Reshaping a minibinder for a Cellulomonas polyketide cyclase

The target is a Cellulomonas protein of the polyketide cyclase / dehydrase and lipid transport family, and the binder is a 94-residue miniprotein. All structures here are computer models, and all binding outcomes are predictions drawn from them, not measurements.

Target sequence: MGVPKETSASIEIPVNPDLAWRALTTAAGAPTEPPVWHLEHAAVTLDTFSPAEAAGGYGAWNGVEYRVSAHLVPRGARQTLVVLTAESDLEPHGIAGAARAARSRRQVRRDLEALAAAVGEQVARWSTTAG

Starting binder: SPPPSVSYEDGVLTVMMSMKNYYKMSEEVSKLFPEGEYFVWKGNLVIEAKIESREDAIRAAKELLRIIEAAETPGNEDLSLLRRRVEALIRALQ

Backbone model:
């Protein structure tokens, strides 16, 4: 398999991509100018977005910059896979550089997993309030 | 951006296409690979589907070809390339 390694988290939710987009933007925080997603260990400044499809931006974890992206992958009329990824091209130098890179990857994974979980919780909240 | 691709190795059919092209075919493709593992890489959707039987892989590839042909438009060179690569895979598996 030729897929490059990157930190990612995903969640499959029982809504169409428009609703998935609303869940994502709600879970990541209120819309701002410029658009910023506030995660536990970093802020992601968005520079690219296509509603209901994708968003992208940059954030720094432990001083390491990552290109962050979110993609909404339709899996059916009422099923969307939300994929969050982060990639860095940092080449660590020495023991301290390697440790910083490893810590940043753990923080990225935790933050992306938390955002994915928050998206799922938002969708679940809408389902219970509609009923 | 990596070009679209398709392969079959070790009982796994792997399909890669741009997200833009996936959006044009998502209903049909998701029905074809409902148990596939989906992920995104450099703006491409990658689907890994476990299909242990070579005959079933040929059948899936032929259905994928039908879906692509229905969605293909003039000037969509990426989708035309994917079609040709699916055709080549079918020939190689037969």
């Amino acid at each position: 398999m030729g897929v490059p390694k990157e930190t990612s988290a995903s969640i499959e939710i029982p809504v169409n991509p428009d609703l998935a987009w609303r869940a994502l933007t709600t879970a990541a925080g209120a819309p701002t100018e410029p658009p910023v997603w506030h995660l536990e260990h970093a802020a992601v400044t968005l520079d690219t977005f296509s509603p209901a499809e994708a968003a992208g931006g940059y954030g720094a974890w432990n001083g390491v910059e990552y290109r962050v992206s979110a993609h909404l992958v339709p899996r059916g009329a009422r099923q969307t896979l939300v994929v969050l990824t982060a990639e860095s091209d940092l080449e660590p130098h020495g023991i301290a550089g390697a440790a910083r890179a490893a810590r940043s990857r753990r923080q990225v994974r935790r933050d992306l997993e938390a955002l994915a979980a928050a998206v799922g919780e938002q969708v679940a909240r809408w389902s219970t309030t509609a009923g | 951006s990596p070009p679209p691709s398709v392969s079959y190795e070790d009982g796994v059919l792997t399909v890669m296409m741009s997200m833009k092209n996936y959006y044009k075919m998502s209903e049909e493709v998701s029905k074809l690979f409902p148990e596939g593992e989906y992920f995104v890489w450099k703006g491409n959707l990658v689907i890994e589907a476990k299909i242990e039987s070579r005959e079933d892989a040929i059948r899936a590839a032929k259905e994928l070809l039908r879906i692509i042909e229905a969605a293909e438009t003039p000037g969509n060179e990426d989708l035309s390339l994917l079609r040709r690569r699916v055709e080549a895979l079918i020939r190689a598996l037969q």

At the start, the binder's first helix lies against target Glu53 and the stretch from target Leu72 to Arg75. Its third and fourth strands reach target Val3, Pro4, His71, Val73, Arg75 and Val83. Each round makes one or more swaps in the parent, the best design so far. Residues belong to the binder unless marked as the target's.

Problem 1. True or false: with W41F, the binder is predicted to bind less well than the parent.

Solution. False; it is predicted to bind better, and becomes the new parent. On the third strand, Phe41 keeps tryptophan's contacts with target Val3 and Pro4 and adds target Glu6. Elsewhere, Glu9 gains a hydrogen bond to the backbone of target Met1, and Lys42 a salt bridge with target Glu87. The smaller ring may fit the target's N-terminal segment more comfortably.

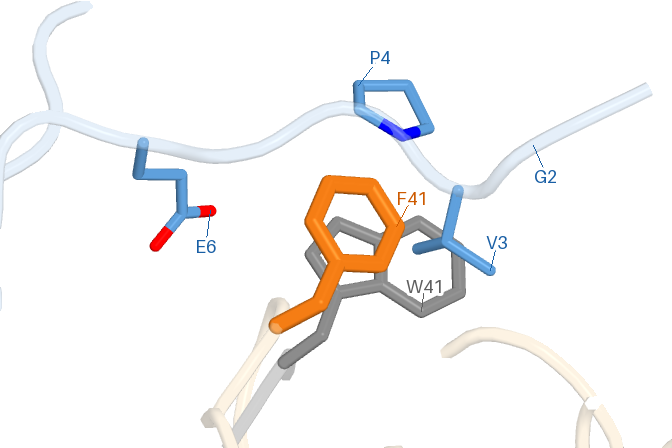
W41F near target Val3, Pro4 and Glu6, with the old side chain gray, the new one orange and target residues blue. Only one of the repeated predictions is pictured each time, with dashes for its possible hydrogen bonds; the discussion ignores those that don't recur across predictions.

Problem 2. Is E37M a predicted upgrade over the parent?

Solution. No, it is a downgrade. Glu37, on the third strand, forms a salt bridge with target Lys5, whereas uncharged methionine finds no lasting partner. Phe41 also slips off target Pro4 and Glu6, so the charge pair may help hold this segment in place.

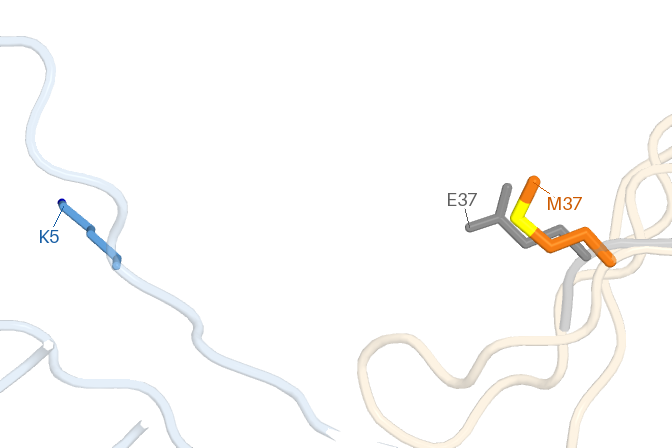
E37M beside target Lys5.

Problem 3. Classify predicted binding after S30D as increased, decreased or unchanged.

Solution. Decreased, sharply. Ser30, in the first helix, rests against target Arg75. Aspartate might seem a natural partner for arginine, but the variant has no reliably modelled placement. The spot may favor a small neutral residue, though there are no new contacts to confirm that.

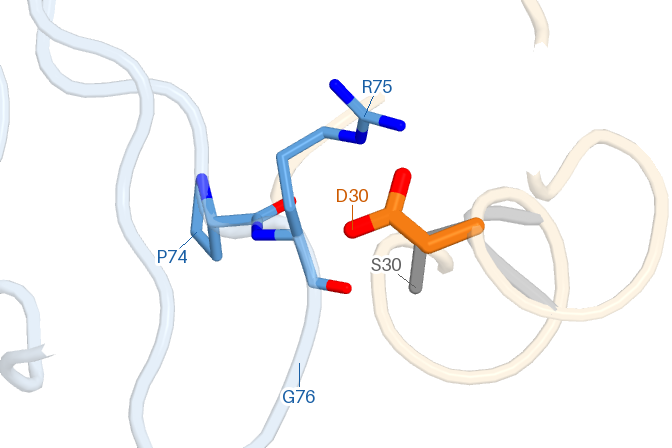
S30D overlaid on the parent's pose, near target Pro74, Arg75 and Gly76.

Problem 4. What does Y23R/F39W/F41Q do to predicted affinity?

Solution. Nothing meaningful, so the parent stays. In the first helix, Arg23 gains a salt bridge with target Glu53 but gives up tyrosine's contacts with target Leu72 and Pro74. On the third strand, Trp39 leaves target Val3 and reaches target Ser8 and Val83, while Gln41 retains only target Val3. Gains and losses may be cancelling.

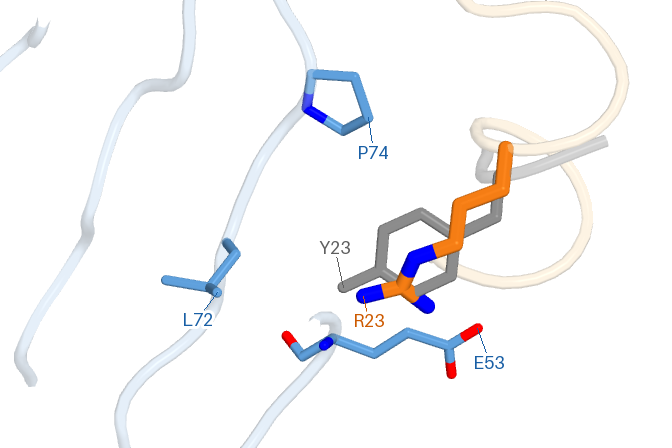
Y23R with target Glu53, Leu72 and Pro74.

Problem 5. Is the Y38Q variant expected to bind more tightly or more loosely than the parent?

Solution. Far more loosely. Tyrosine and glutamine both lie against target Arg75 from the third strand, so the contacts explain little, although Phe41 loses target Pro4. An aromatic ring plausibly gives arginine a broader surface to rest on.

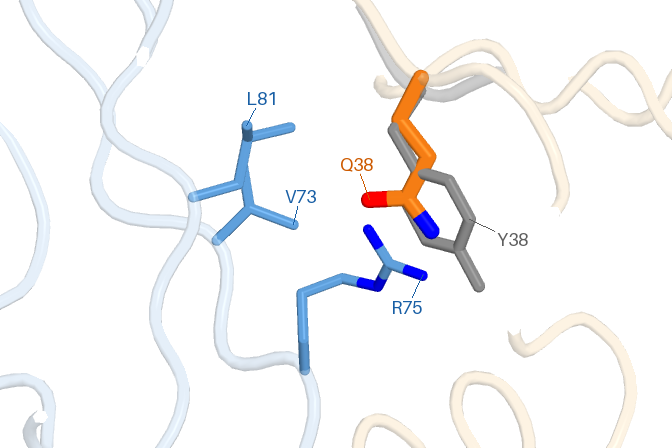
Y38Q among target Val73, Arg75 and Leu81.

Problem 6. Would E48L make predicted binding better or worse?

Solution. Worse. Glu48, on the fourth strand, is another salt-bridge partner of target Lys5, and leucine makes no stable contact in its place. Glu37 loses its own bridge too, suggesting that the two acids hold the lysine together.

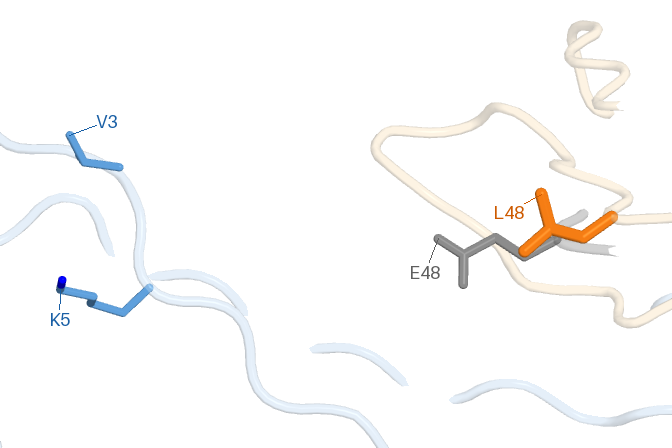
E48L near target Val3 and Lys5.

Problem 7. True or false: Y23S weakens predicted binding relative to the parent.

Solution. True, and by a lot. Tyr23 lies against target Glu53 and Pro74 and hydrogen-bonds to the backbones of target Glu53 and Leu72. Serine keeps a hydroxyl but none of these contacts, presumably because it is too short.

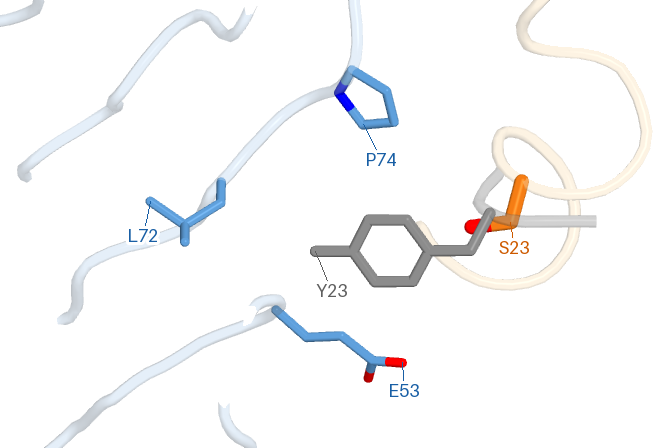
Y23S with target Glu53, Leu72 and Pro74.

Problem 8. Is S30D/F33Q/E37D an upgrade in predicted binding?

Solution. No, it is a steep downgrade, and the complex cannot be modelled with confidence. In the parent, Ser30 touches target Arg75, the loop residue Phe33 grazes it, and Glu37 pairs with target Lys5. S30D alone has the same effect, so little can be learned about the other two swaps.

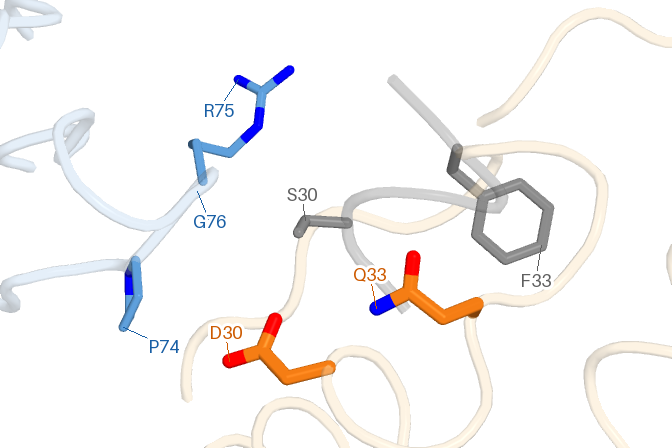
S30D and F33Q overlaid on the parent's pose, near target Pro74, Arg75 and Gly76.

Problem 9. Does E9L/Y38I/F41L leave predicted binding increased, decreased or unchanged?

Solution. Greatly decreased. Ile38 keeps target Arg75 and adds target Val73 and Leu81. However, Leu9 on the first strand drops the hydrogen bond to target Met1, Leu41 only brushes target Glu6, and Phe39 loses target Val3 and Lys5. The hold on the target's N-terminus seems to loosen, but no single swap can be blamed.

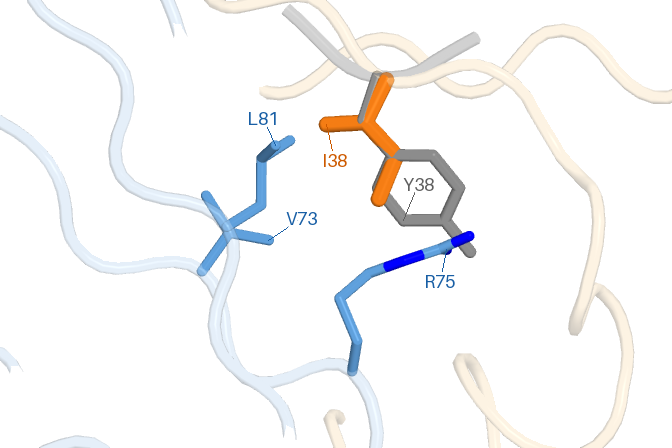
Y38I among target Val73, Arg75 and Leu81.

Problem 10. What does F39L do to modelled affinity?

Solution. It lowers it. Phe39 covers target Val3 and Lys5, while leucine keeps no consistent contact, and the Glu37 salt bridge disappears as well. Hydrophobicity alone appears insufficient here without the reach of a ring.

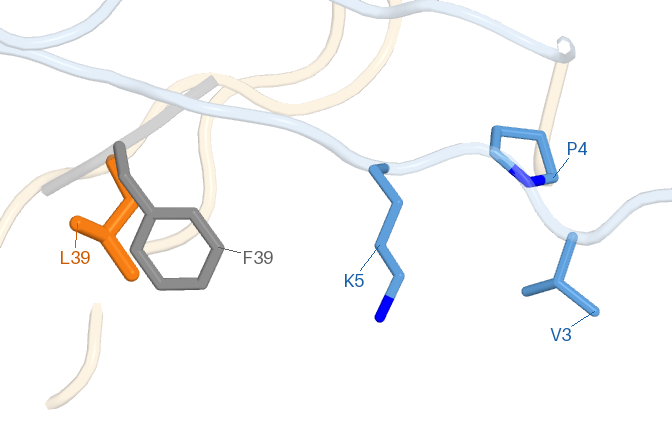
F39L beside target Val3, Pro4 and Lys5.

Problem 11. Should the F39W variant bind more tightly or more loosely than the parent, by prediction?

Solution. More tightly, and the swap is carried forward. Trp39 keeps target Val3 and Lys5 and extends to target Ser8 and Val83, its larger ring apparently spanning the gap from loop to sheet. Met16 now touches target Met1, and Tyr38 touches target Leu81. Glu9 loses its hydrogen bond, which therefore looks dispensable.

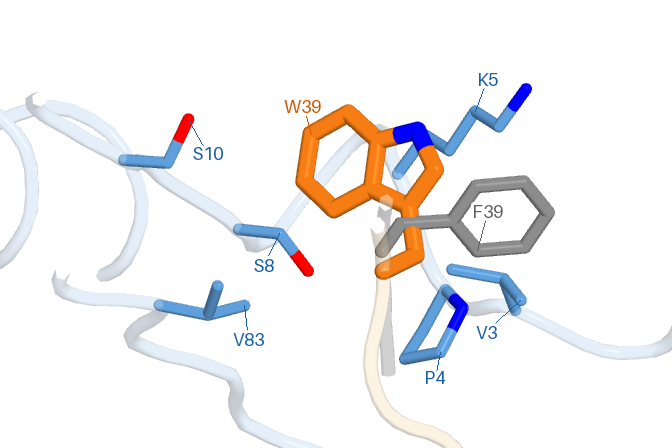
F39W with target Val3, Lys5, Ser8 and Val83.

Problem 12. Would F41H make the binder better or worse in the model?

Solution. Much worse. Phe41 sits against target Gly2 and Val3. Histidine keeps target Val3 and hydrogen-bonds to target Glu6, but lets go of the glycine, while Met16 loses target Met1 and Glu48 its salt bridge. The new polar contact seems a poor trade for that packing.

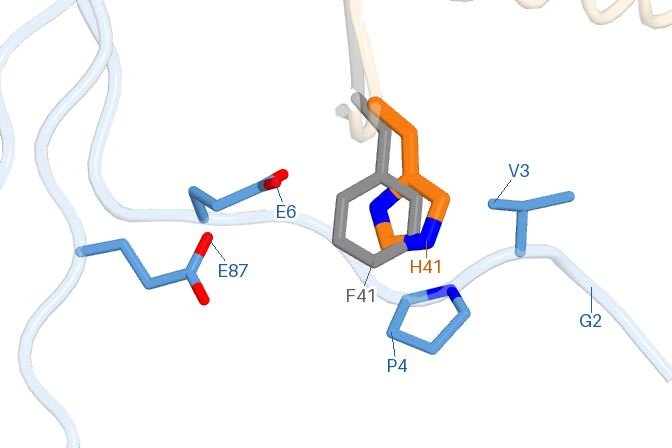
F41H near target Gly2, Val3 and Glu6.

Problem 13. True or false: with S26W/K31E/A92V, predicted binding falls below the parent's.

Solution. False; it improves, and all three swaps enter the parent. In the first helix, Ser26 touches only target Pro74, whereas Trp26 spreads across target Pro74, Arg75 and Gly76. Position 31 in the same helix and position 92 in the third have no lasting target contact before or after. Tryptophan is the likeliest contributor, but this round does not isolate it.

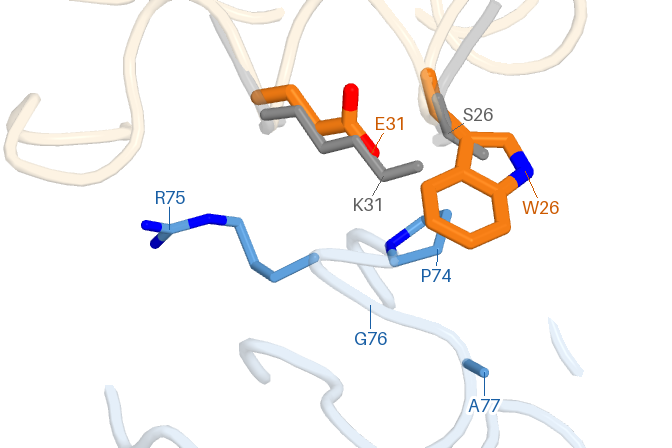
S26W and K31E near target Pro74, Arg75, Gly76 and Ala77.

Problem 14. Is Y23K a predicted upgrade over the parent?

Solution. No, it is a major downgrade. Lysine forms a salt bridge with target Glu53 but abandons target Pro74 and the hydrogen bond to target Leu72. The charge pair does not seem to replace tyrosine's contacts. Arginine in round 4 breaks even, but its companion swaps may mask a cost.

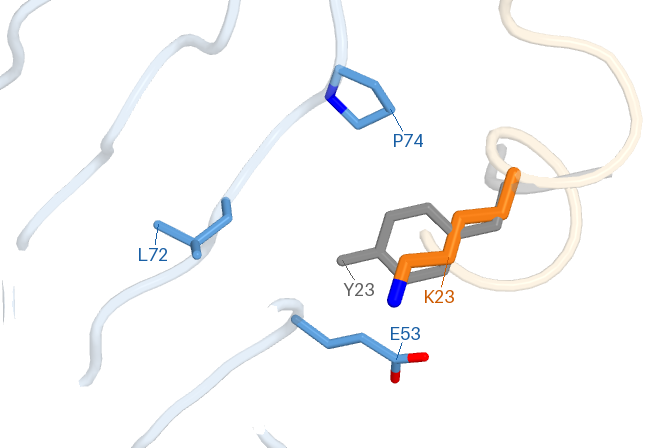
Y23K with target Glu53, Leu72 and Pro74.

Problem 15. Classify the predicted effect of Y22S/V40Y/F41K on binding.

Solution. Strongly decreased, with no dependable docked arrangement. In the parent, Tyr22 of the first helix covers target Val73 and Pro74 and hydrogen-bonds to that proline's backbone. Val40 meets target His71 and Val83, and Phe41 lines target Gly2 to Pro4. Three packing sites change at once, so their shares are unknown.

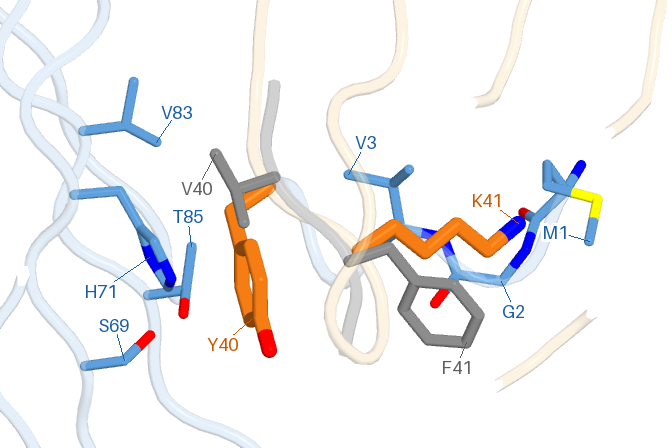
V40Y and F41K overlaid on the parent's pose, near target Gly2, Val3, His71 and Val83.

Problem 16. What does M19N do to computed affinity?

Solution. It lowers it substantially. Met19, in the first helix, only skims target His71, Leu72 and Val73. Asparagine gains a hydrogen bond to target His71, while Trp39 loses target Ser8. These changes hardly explain so large a drop; methionine may help the binder's own packing.

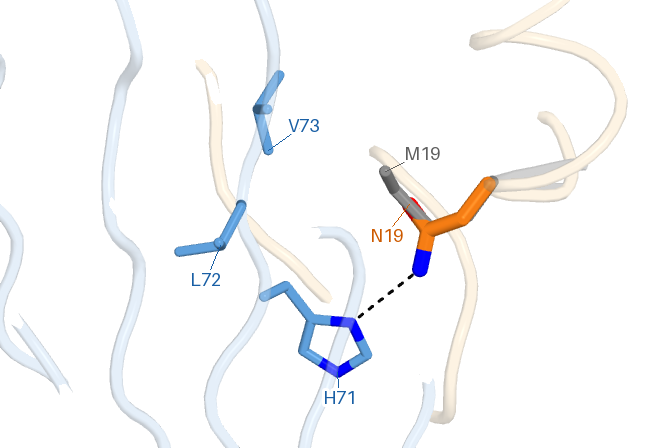
M19N beside target His71, Leu72 and Val73.

Problem 17. Is M16W/S30Y/Y38L expected to bind more tightly or more loosely than the parent?

Solution. Much more loosely. On the second strand, Trp16 scarcely reaches target Met1, which methionine contacts well. Tyr30 still touches target Arg75 but lacks serine's hydrogen bond to its backbone. Leu38 keeps target Arg75 and Leu81, though without a ring. Any of the three could contribute.

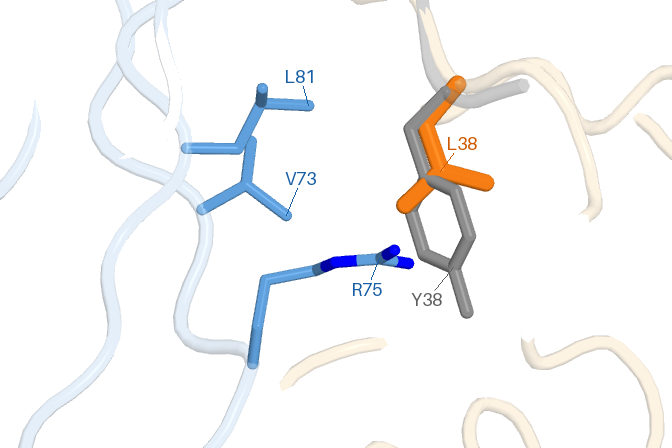
Y38L among target Val73, Arg75 and Leu81.

Problem 18. Would W26S make predicted binding better or worse?

Solution. Far worse. Serine retains target Pro74 but loses target Arg75 and Gly76. Because Glu31 and Val92 remain, this reversal isolates Trp26 and supports the idea that its broad ring drives the gain in round 13.

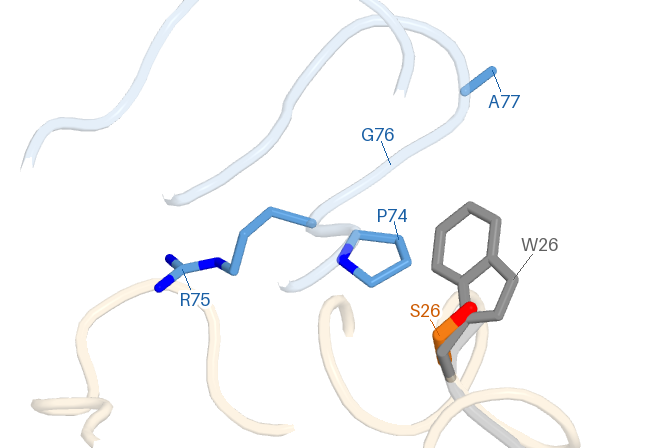
W26S near target Pro74, Arg75 and Gly76.

Problem 19. True or false: with V40Y, the binder is predicted to bind less well than the parent.

Solution. True, by a wide margin. Tyr40 keeps valine's contacts with target His71 and Val83 and adds target Thr85. Yet Trp26 loses target Arg75, Tyr38 loses target Leu81, and Trp39 loses target Ser8. Bulk in the middle of the third strand probably pushes these other residues out of position.

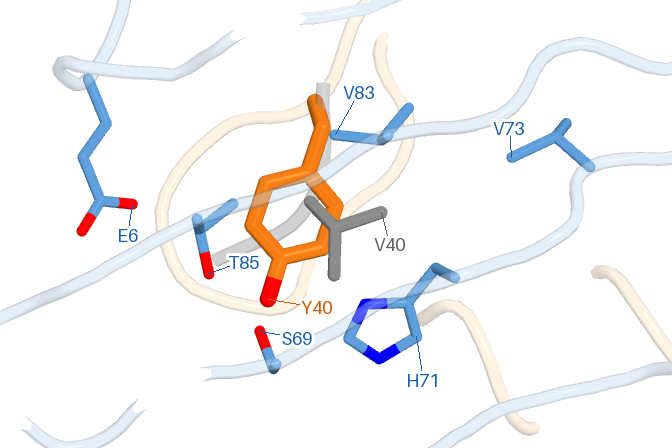
V40Y with target His71, Val83 and Thr85.

The best design overall comes from round 13 and carries S26W/K31E/F39W/W41F/A92V. It is predicted to bind far better than the start, with a confidently modelled interface.

Final binder: SPPPSVSYEDGVLTVMMSMKNYYKMWEEVSELFPEGEYWVFKGNLVIEAKIESREDAIRAAKELLRIIEAAETPGNEDLSLLRRRVEALIRVLQ

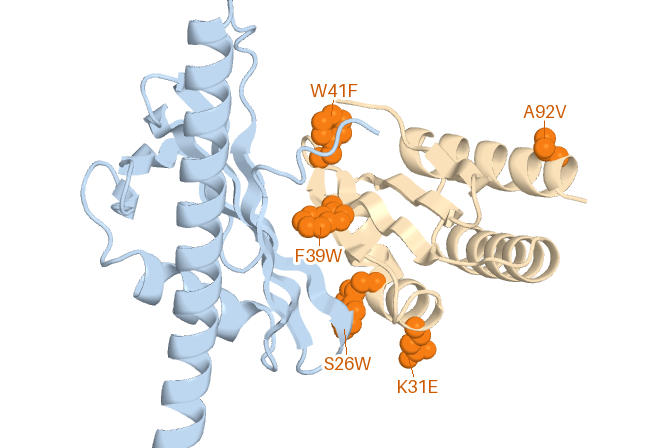
The whole final complex, with the target pale blue, the binder pale orange and side chains that differ from the start as orange spheres.

The predictions favor aromatic cover on two patches of this target. Around target Val73 to Gly76, that means Tyr23, Trp26 and Tyr38, along with Tyr22, which is never swapped alone. Along the target's N-terminal segment, it means a large tryptophan at 39 and a smaller, nonpolar phenylalanine at 41. The models also favor a compact Val40 against target His71 and Val83, a small neutral Ser30 by target Arg75, methionine at 19, and glutamates at 37 and 48 near target Lys5, although only Glu48 holds a steady bridge in the final model.

They disfavor removing the rings at 23, 26, 38 or 39, adding bulk at 40, placing aspartate at 30, and giving up packing for a lone hydrogen bond or salt bridge, as with Asn19, Lys23 or His41.